The target is HisIE, a bifunctional histidine biosynthesis protein from the PVC group of bacteria, and the sequence used here may cover just one of its domains. The binding site is made mostly of loops, with a little strand and helix, and mixes charged and hydrophobic side chains.

Target sequence: MRPKNSPTSCPKLHFDEKGLIPAVIVDIESGKVLTLCYMNKEAVKKTLETGKVYVFRRSQGRVMQKGEISGHTQTLREIYVDCEENSLLIKVEQKLAACHLGYFTCYFRKFNPQTKQLEIVEEKIFSPEEVYK

The starting design is a 65-residue helical minibinder: NEFMREVERILERFSVKTLLELTQMLVRILYRHGGKLSEEEKEMIEEIANMALRIRFRHQRREQQ

Predicted complex (target, then binder):
Amino acid sequence: MRPKNSPTSCPKLHFDEKGLIPAVIVDIESGKVLTLCYMNKEAVKKTLETGKVYVFRRSQGRVMQKGEISGHTQTLREIYVDCEENSLLIKVEQKLAACHLGYFTCYFRKFNPQTKQLEIVEEKIFSPEEVYK
Amino acid sequence: NEFMREVERILERFSVKTLLELTQMLVRILYRHGGKLSEEEKEMIEEIANMALRIRFRHQRREQQ
Repeated sequence: MRPKNSPTSCPKLHFDEKGLIPAVIVDIESGKVLTLCYMNKEAVKKTLETGKVYVFRRSQGRVMQKGEISGHTQTLREIYVDCEENSLLIKVEQKLAACHLGYFTCYFRKFNPQTKQLEIVEEKIFSPEEVYK
Repeated sequence: NEFMREVERILERFSVKTLLELTQMLVRILYRHGGKLSEEEKEMIEEIANMALRIRFRHQRREQQ
């Protein structure tokens, strides 16, 4: 319930000591988990303003739109906040494939505890050399 | 639009294997031959590729019942 004396209220997100909040990205139609990413306040703001998912890339030190280079963008549909407001679950419409290695999801390898090996359990949609070069 | 609805109805009849192969082919066309395509043509191919991928997922879910 909103307090009566507040003109508006928004959920408060708890960013960690580096100014980041983790976000699990899920494809809304298939239900498949696509990736785990990190967002700072700017990335969250741009995501809400544009309806396209933005993330903070630690390796590049900046906010980037998911699919910026490939065109495989993620259209925002729903945002869920966990019970402690420490993480997000973002349901998106994924255009084509989320993984830069050519798979629909970044979770395309399954650990086999008997062989102790990773096994590919998804079909490759594209060759990265055709998209990223 | 009516063209894309008709394309979707046709693709619904394709097998899971054929839909995957179509998606792979259309993505290859986009990125290997995209320089010969207008922006409108690229968008159409991209939409059809994505549509084939989505229909494949729906078919796979039905088969898992």

All structures and outcomes here are computed by a prediction model, so real binding may differ.

The binder meets the target with its second and third helices. Helix 2, including Leu20, Gln24, Val27, Arg28 and Tyr31, lies mainly along the target's stretch from Glu123 to Val131. Helix 3, including Glu46, Asn50, Leu53, Arg54 and Phe57, runs past the target's Lys95, Leu96 and Phe104 toward Asp27 and Glu29. Each trial is compared with the current lead, meaning the best design so far, which at first is the starting design.

The first trial changes Phe57 to Met, and the variant shows improved predicted binding. Both side chains rest against the target's Lys32 and Phe104 from helix 3, while the binder's Arg54 gives up some packing with Glu29. Flexible methionine may settle onto this surface more easily than a rigid ring, though the contacts alone don't explain the gain. Met57 is carried forward.

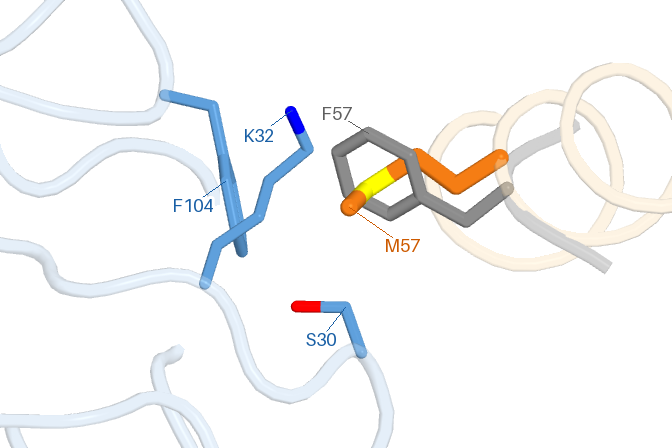
Phe57 to Met beside the target's Ser30, Lys32 and Phe104, with the old side chain in gray, the new one in orange and target residues in blue. Here and below, any dashes link polar atoms that lie close in one sampled model; the description keeps to bonds found in a majority of the models.

With Leu20 to Phe, the binder is expected to bind less tightly. This helix 2 position trades contact with the target's Glu123 for contact with Ile125. New interactions appear elsewhere, including a hydrogen bond from the binder's Gln60 to Glu123, but the binder's Gln24 loses its hydrogen bond to the backbone of the target's Lys124. That loss may outweigh the additions. The current lead stays.

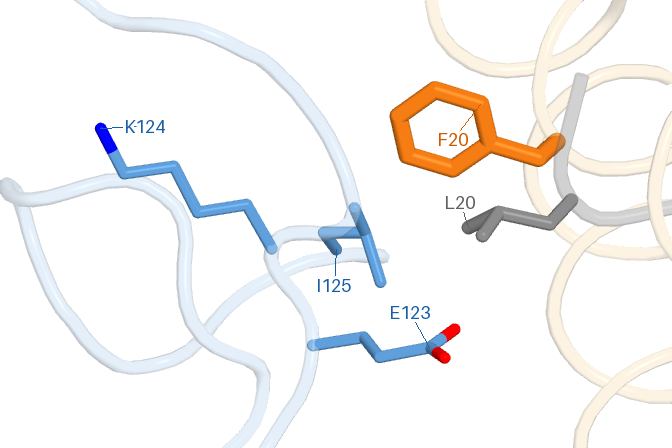
Leu20 to Phe with the target's Glu123, Lys124 and Ile125.

Next come Asn50 to Glu and Leu53 to Glu together, and predicted affinity decreases. Glu50 keeps the hydrogen bond to the backbone of the target's Leu96 but no longer packs against that residue. Glu53 still touches Ile125 but loses Leu96 and Phe104. Putting carboxylates against a hydrophobic patch is probably costly, although this trial cannot divide the blame between the two helix 3 changes. Neither is kept.

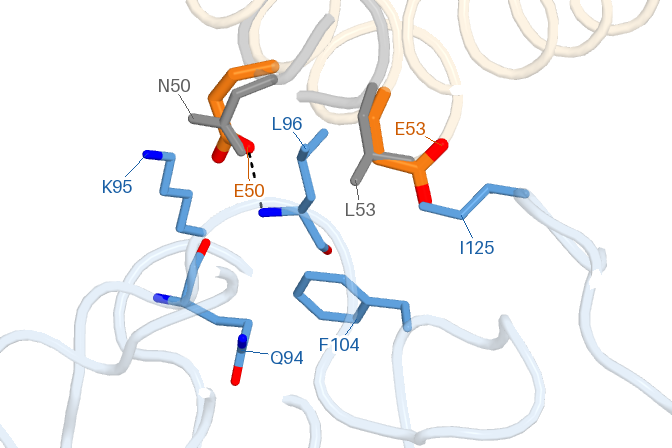
Asn50 to Glu and Leu53 to Glu with the target's Gln94, Lys95, Leu96, Phe104 and Ile125.

The binder with Met57 to Lys should bind far less avidly than the current lead. Methionine lies against the target's Lys32 and Phe104, whereas with lysine the model cannot place the binder reliably, so there are no new contacts to interpret. A positive charge next to Lys32 and an aromatic ring is plausibly a poor substitute for either methionine or phenylalanine. Met57 stays.

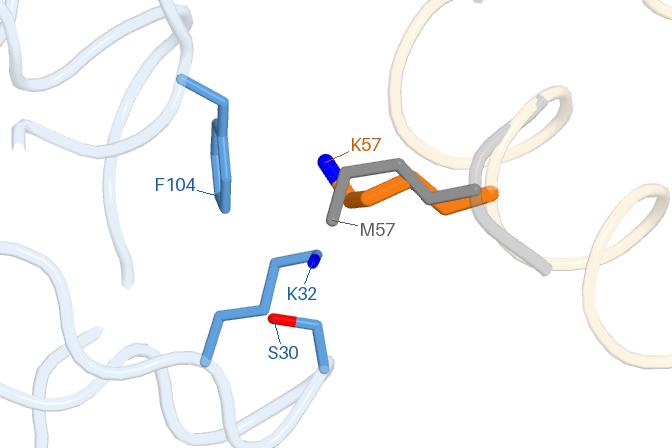
Met57 to Lys near the target's Ser30, Lys32 and Phe104.

After Arg28 to Tyr, the modelled complex shows essentially unchanged binding. Arginine on helix 2 forms a salt bridge with the target's Glu130, and tyrosine simply leans against the same residue. Either the charge pair contributes little, as is common for exposed salt bridges, or the ring's packing makes up for it. The current lead keeps Arg28.

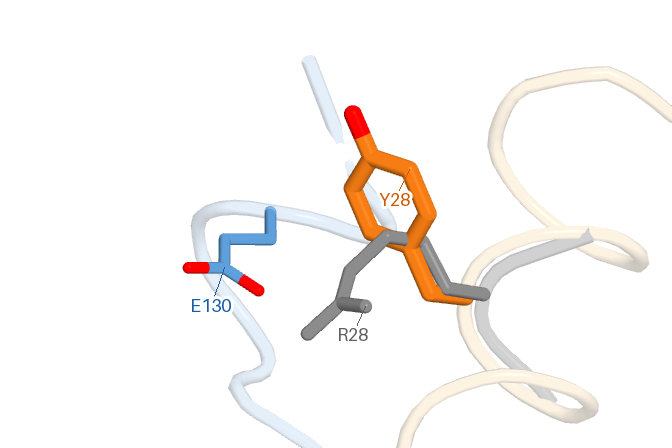
Arg28 to Tyr beside the target's Glu130.

The Arg32 to Lys variant shows about the same predicted binding as the current lead. In the starting design this helix 2 arginine pairs with the target's Glu130, but by now it only grazes it, and so does lysine. Keeping the charge at such a marginal contact seems to matter little either way. Arg32 remains.

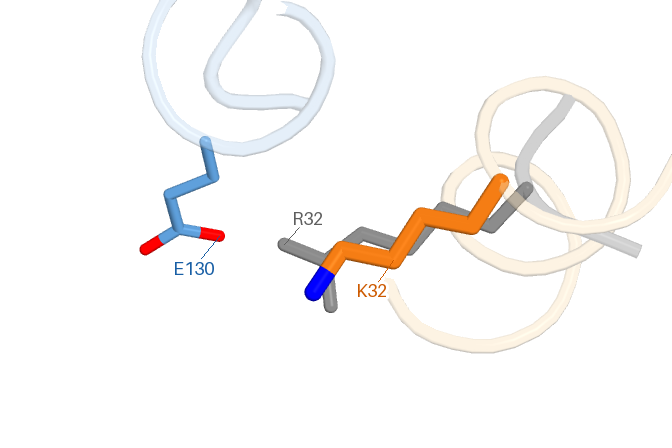
Arg32 to Lys near the target's Glu130.

Following Arg54 to Leu, the binder is predicted to hold the target less tightly. From helix 3, the arginine forms salt bridges with the target's Asp27 and Glu29, donates a hydrogen bond to the backbone of Gln94 and rests against Phe104. Leucine manages only nonpolar contact with Glu29. The binder's Met57 picks up the target's Ser30, but that apparently cannot compensate for stripping the acidic patch of this partner. Arg54 stays.

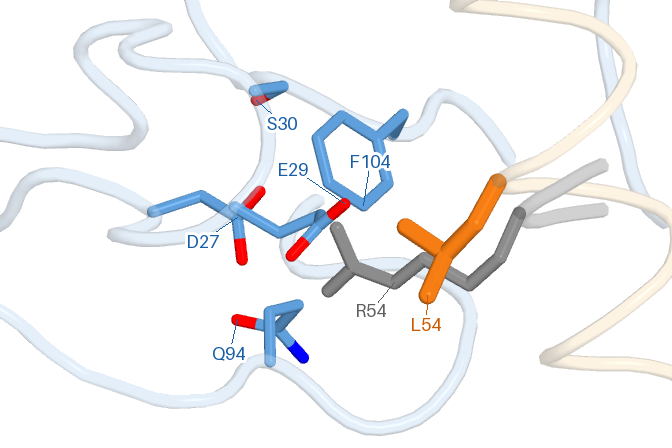
Leu in place of Arg54, with the target's Asp27, Glu29, Ser30, Gln94 and Phe104.

With Arg56 to Lys, computed affinity for the target increases. Arginine at this helix 3 position only lies against the target's Glu123, while lysine forms a salt bridge with it, and the binder's Gln60 adds a hydrogen bond to the same glutamate. The charge is the same, so the likely advantage is geometric, with the shorter side chain bringing its charged tip to a better spot. This becomes the current lead.

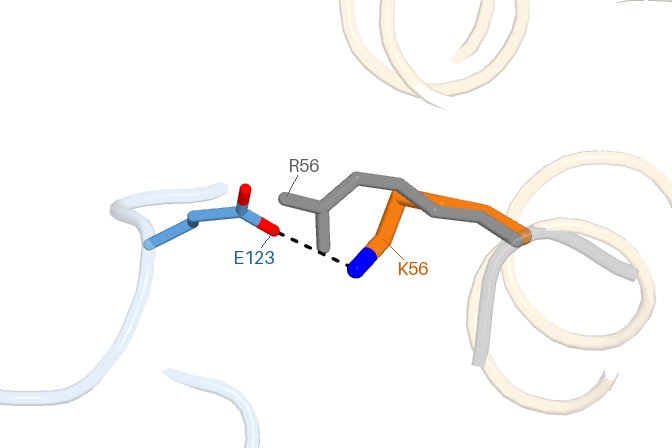
Arg56 to Lys beside the target's Glu123.

The binder with Leu53 to Tyr should bind about as avidly as the current lead. Tyrosine keeps the contacts with the target's Phe104 and Ile125 but lets go of Leu96, which the binder's Ala49 now touches. The binder's Arg54 and Met57 lose contact with Phe104 and Lys32, respectively. The patch seems to accommodate a ring with some reshuffling and no net benefit, so Leu53 is retained.

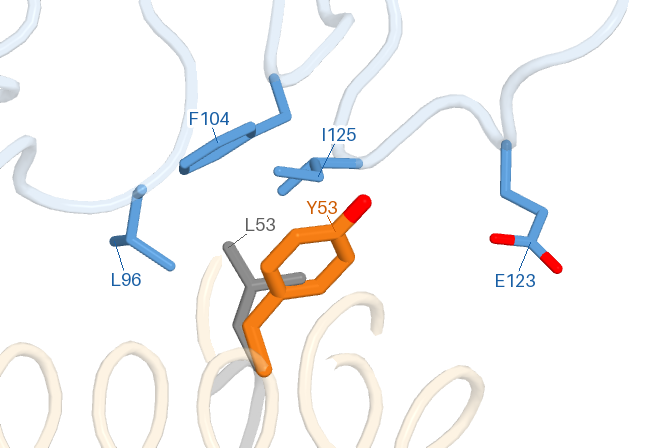
Leu53 to Tyr with the target's Leu96, Phe104, Glu123 and Ile125.

The next trial combines Leu20 to Phe with Glu46 to Leu, and the complex shows improved binding in the prediction. Phe20 now spans the target's Glu123, Lys124 and Ile125, where leucine reaches only Glu123. On helix 3, Leu46 gives up glutamate's salt bridge to the target's Lys95 but nestles against Gly71, Lys95 and Leu96. The binder's Glu43 takes up a salt bridge with Lys95 and its Ala49 gains contact with Leu96, while its Gln60 loses the hydrogen bond to Glu123.

Broader hydrophobic contact, with Lys95 still paired, is a reasonable explanation. Phe20 alone was unfavorable earlier, but that lead lacked Lys56, and Leu46 is never tested alone, so the credit belongs to the pair. Both changes are carried forward.

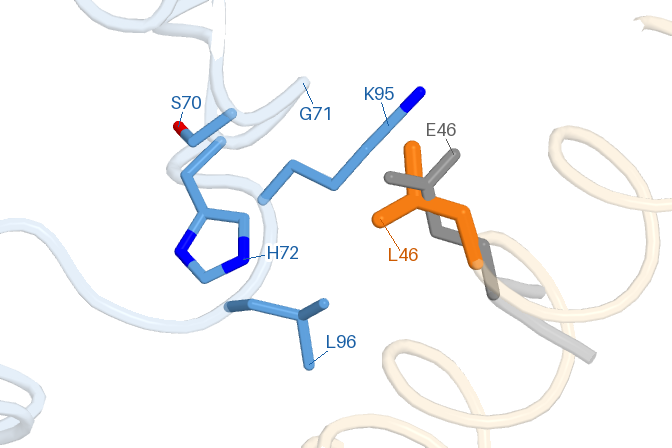
Glu46 to Leu with the target's Ser70, Gly71, His72, Lys95 and Leu96.

Leu53 to Tyr is tried again on this new lead, and the variant shows roughly unchanged predicted binding. Once more the ring holds the target's Phe104 and Ile125 and loses Leu96. This time the binder's Phe20, Val27 and Tyr31 also lose contact with Lys124, Leu96 and Phe126, respectively. A similar outcome in two backgrounds suggests real tolerance for a ring here, but Leu53 stays.

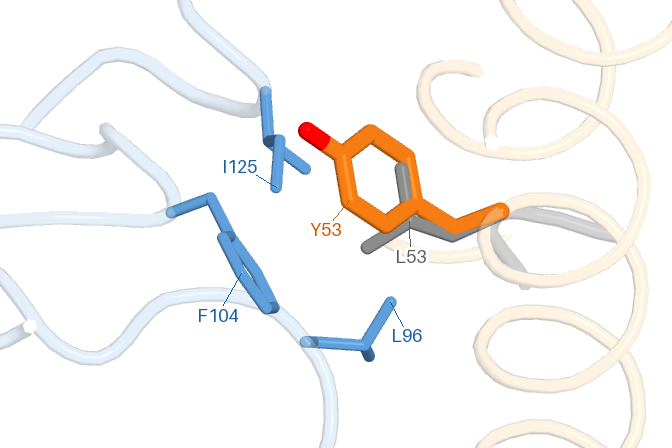
Leu53 to Tyr with the target's Leu96, Phe104 and Ile125.

Following Arg54 to Tyr, the binder is expected to bind far less tightly. Tyrosine looks well connected, hydrogen bonding to the target's Asp27 and the Gln94 backbone and touching Glu29 and Phe104. However, arginine's salt bridges are gone, and the binder's Arg61 loses its own bridge to Glu29. Together with the leucine result, this suggests that the acidic patch needs a positive charge, for which neutral hydrogen bonds are no substitute. The change is dropped.

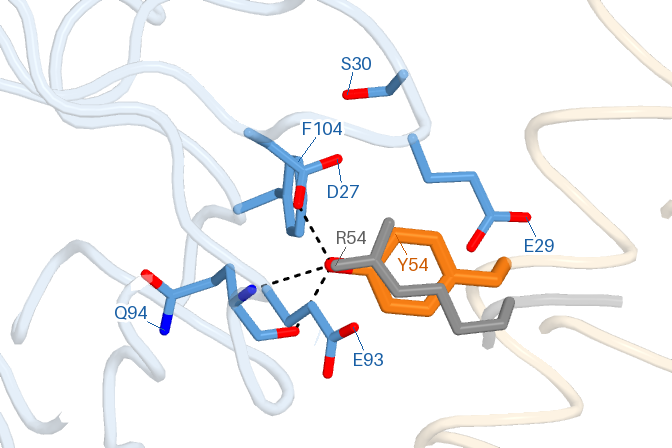
Arg54 to Tyr with the target's Asp27, Glu29, Ser30, Glu93, Gln94 and Phe104.

With Lys56 to Pro, predicted affinity falls sharply. The salt bridge to the target's Glu123 disappears, and proline makes no stable contact in its place. The binder's Phe20 also comes away from Lys124 and Ile125, and its Tyr31 moves from Phe126 toward Ser70. Proline lacks the backbone NH that a helix relies on, so distortion of helix 3 probably adds to the cost of the lost charge. Lys56 stays.

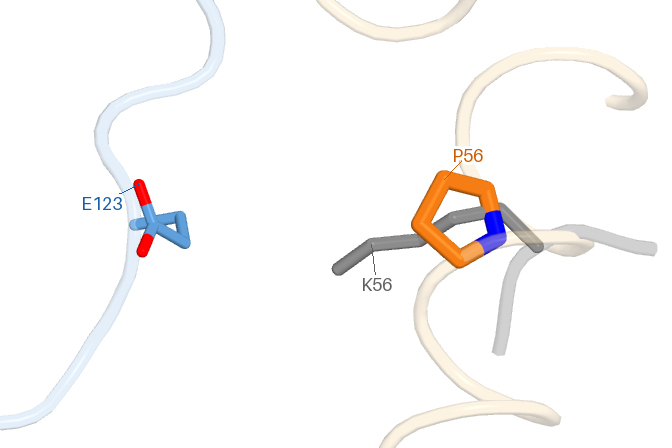
Lys56 to Pro near the target's Glu123.

The binder with Tyr31 to Leu should bind more avidly than the current lead. In the starting design this helix 2 tyrosine hydrogen bonds to the target's Ser70 backbone and His72, but in the current lead it only sits against Phe126 and Val131. Leucine keeps both of those contacts, and the binder's Val27 now reaches Ile125 too. With the hydroxyl no longer bonding to the target, a smaller nonpolar side chain may let the helix seat more closely. Leu31 is carried forward.

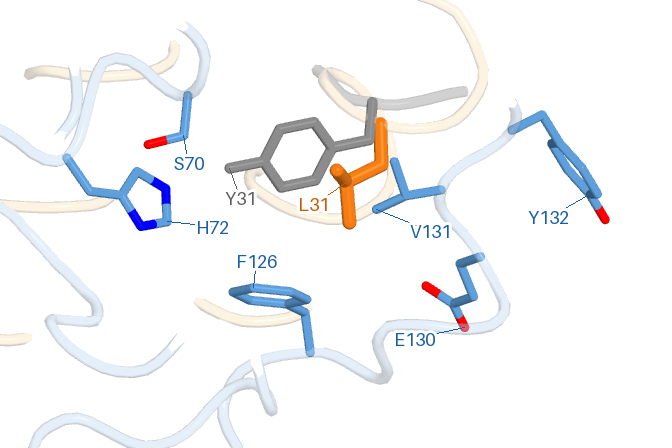
Tyr31 to Leu with the target's Ser70, His72, Phe126, Glu130, Val131 and Tyr132.

After Glu47 to Asp, the complex shows about the same computed binding. Both acids form a salt bridge from helix 3 to the target's Lys95, whose long, flexible side chain can presumably reach either one. The current lead keeps Glu47.

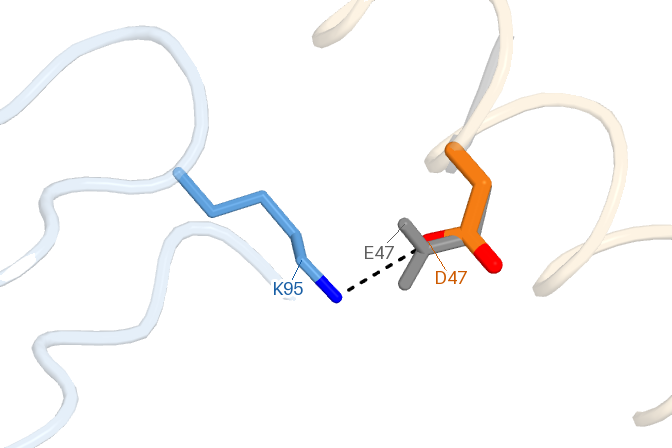
Glu47 to Asp beside the target's Lys95.

The Leu53 to Ala variant shows greatly reduced predicted binding. Alanine touches only the target's Ile125, leaving Leu96 and Phe104. Helix 2 shifts its contacts too, with the binder's Phe20 and Gln24 moving toward Phe126 and Gln24 swapping its backbone hydrogen bond from Lys124 to Ser127. Since tyrosine is tolerated without touching Leu96, the likelier problem is lost bulk and lost contact with Phe104, which Glu53 also fails to make. Leu53 stays.

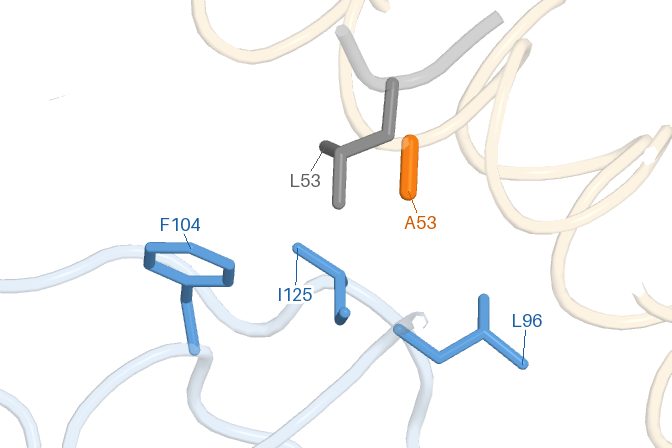
Leu53 to Ala with the target's Leu96, Phe104 and Ile125.

The best design overall therefore carries Leu20 to Phe, Tyr31 to Leu, Glu46 to Leu, Arg56 to Lys and Phe57 to Met. It is predicted to bind far better than the starting design, and its interface is modelled with confidence.

Final sequence: NEFMREVERILERFSVKTLFELTQMLVRILLRHGGKLSEEEKEMILEIANMALRIKMRHQRREQQ

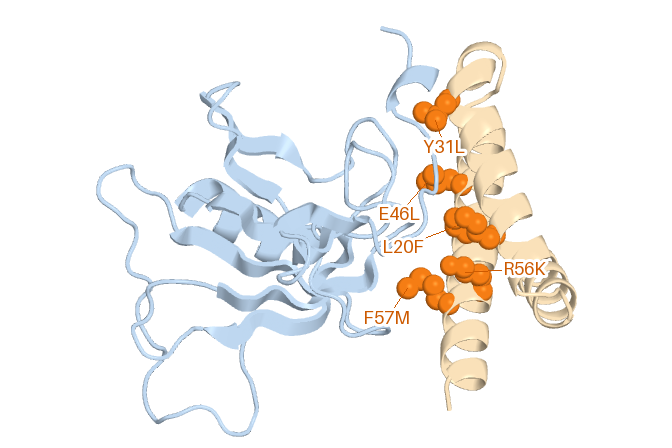
The final complex, with the target in pale blue, the binder in pale orange and the side chains that differ from the start as orange spheres.

For this target, the predictions favor a hydrophobic center flanked by matched charges. Binder position 53 needs a large nonpolar or aromatic side chain, such as leucine or tyrosine, against the target's Phe104 and Ile125. Methionine at 57 suits Phe104, and leucine at 31 suits Phe126 and Val131. Phe20 along the Glu123 to Ile125 stretch and Leu46 by Gly71 and Leu96 are favored as a pair. The binder's Val27 adds to this packing, while its Gln24 and Asn50 hydrogen bond to the target's backbone.

Among the charges, the predictions favor arginine at 54 for the target's Asp27 and Glu29, with the binder's Arg58 and Arg61 also pairing with Glu29. They favor lysine at 56 for Glu123, and acids at 43 and 47 partner Lys95. Positions 28, 32 and 47 tolerate the changes tried. The things to avoid are a neutral residue at 54, alanine at 53, glutamates at 50 and 53 together, lysine at 57 and proline within helix 3 at 56.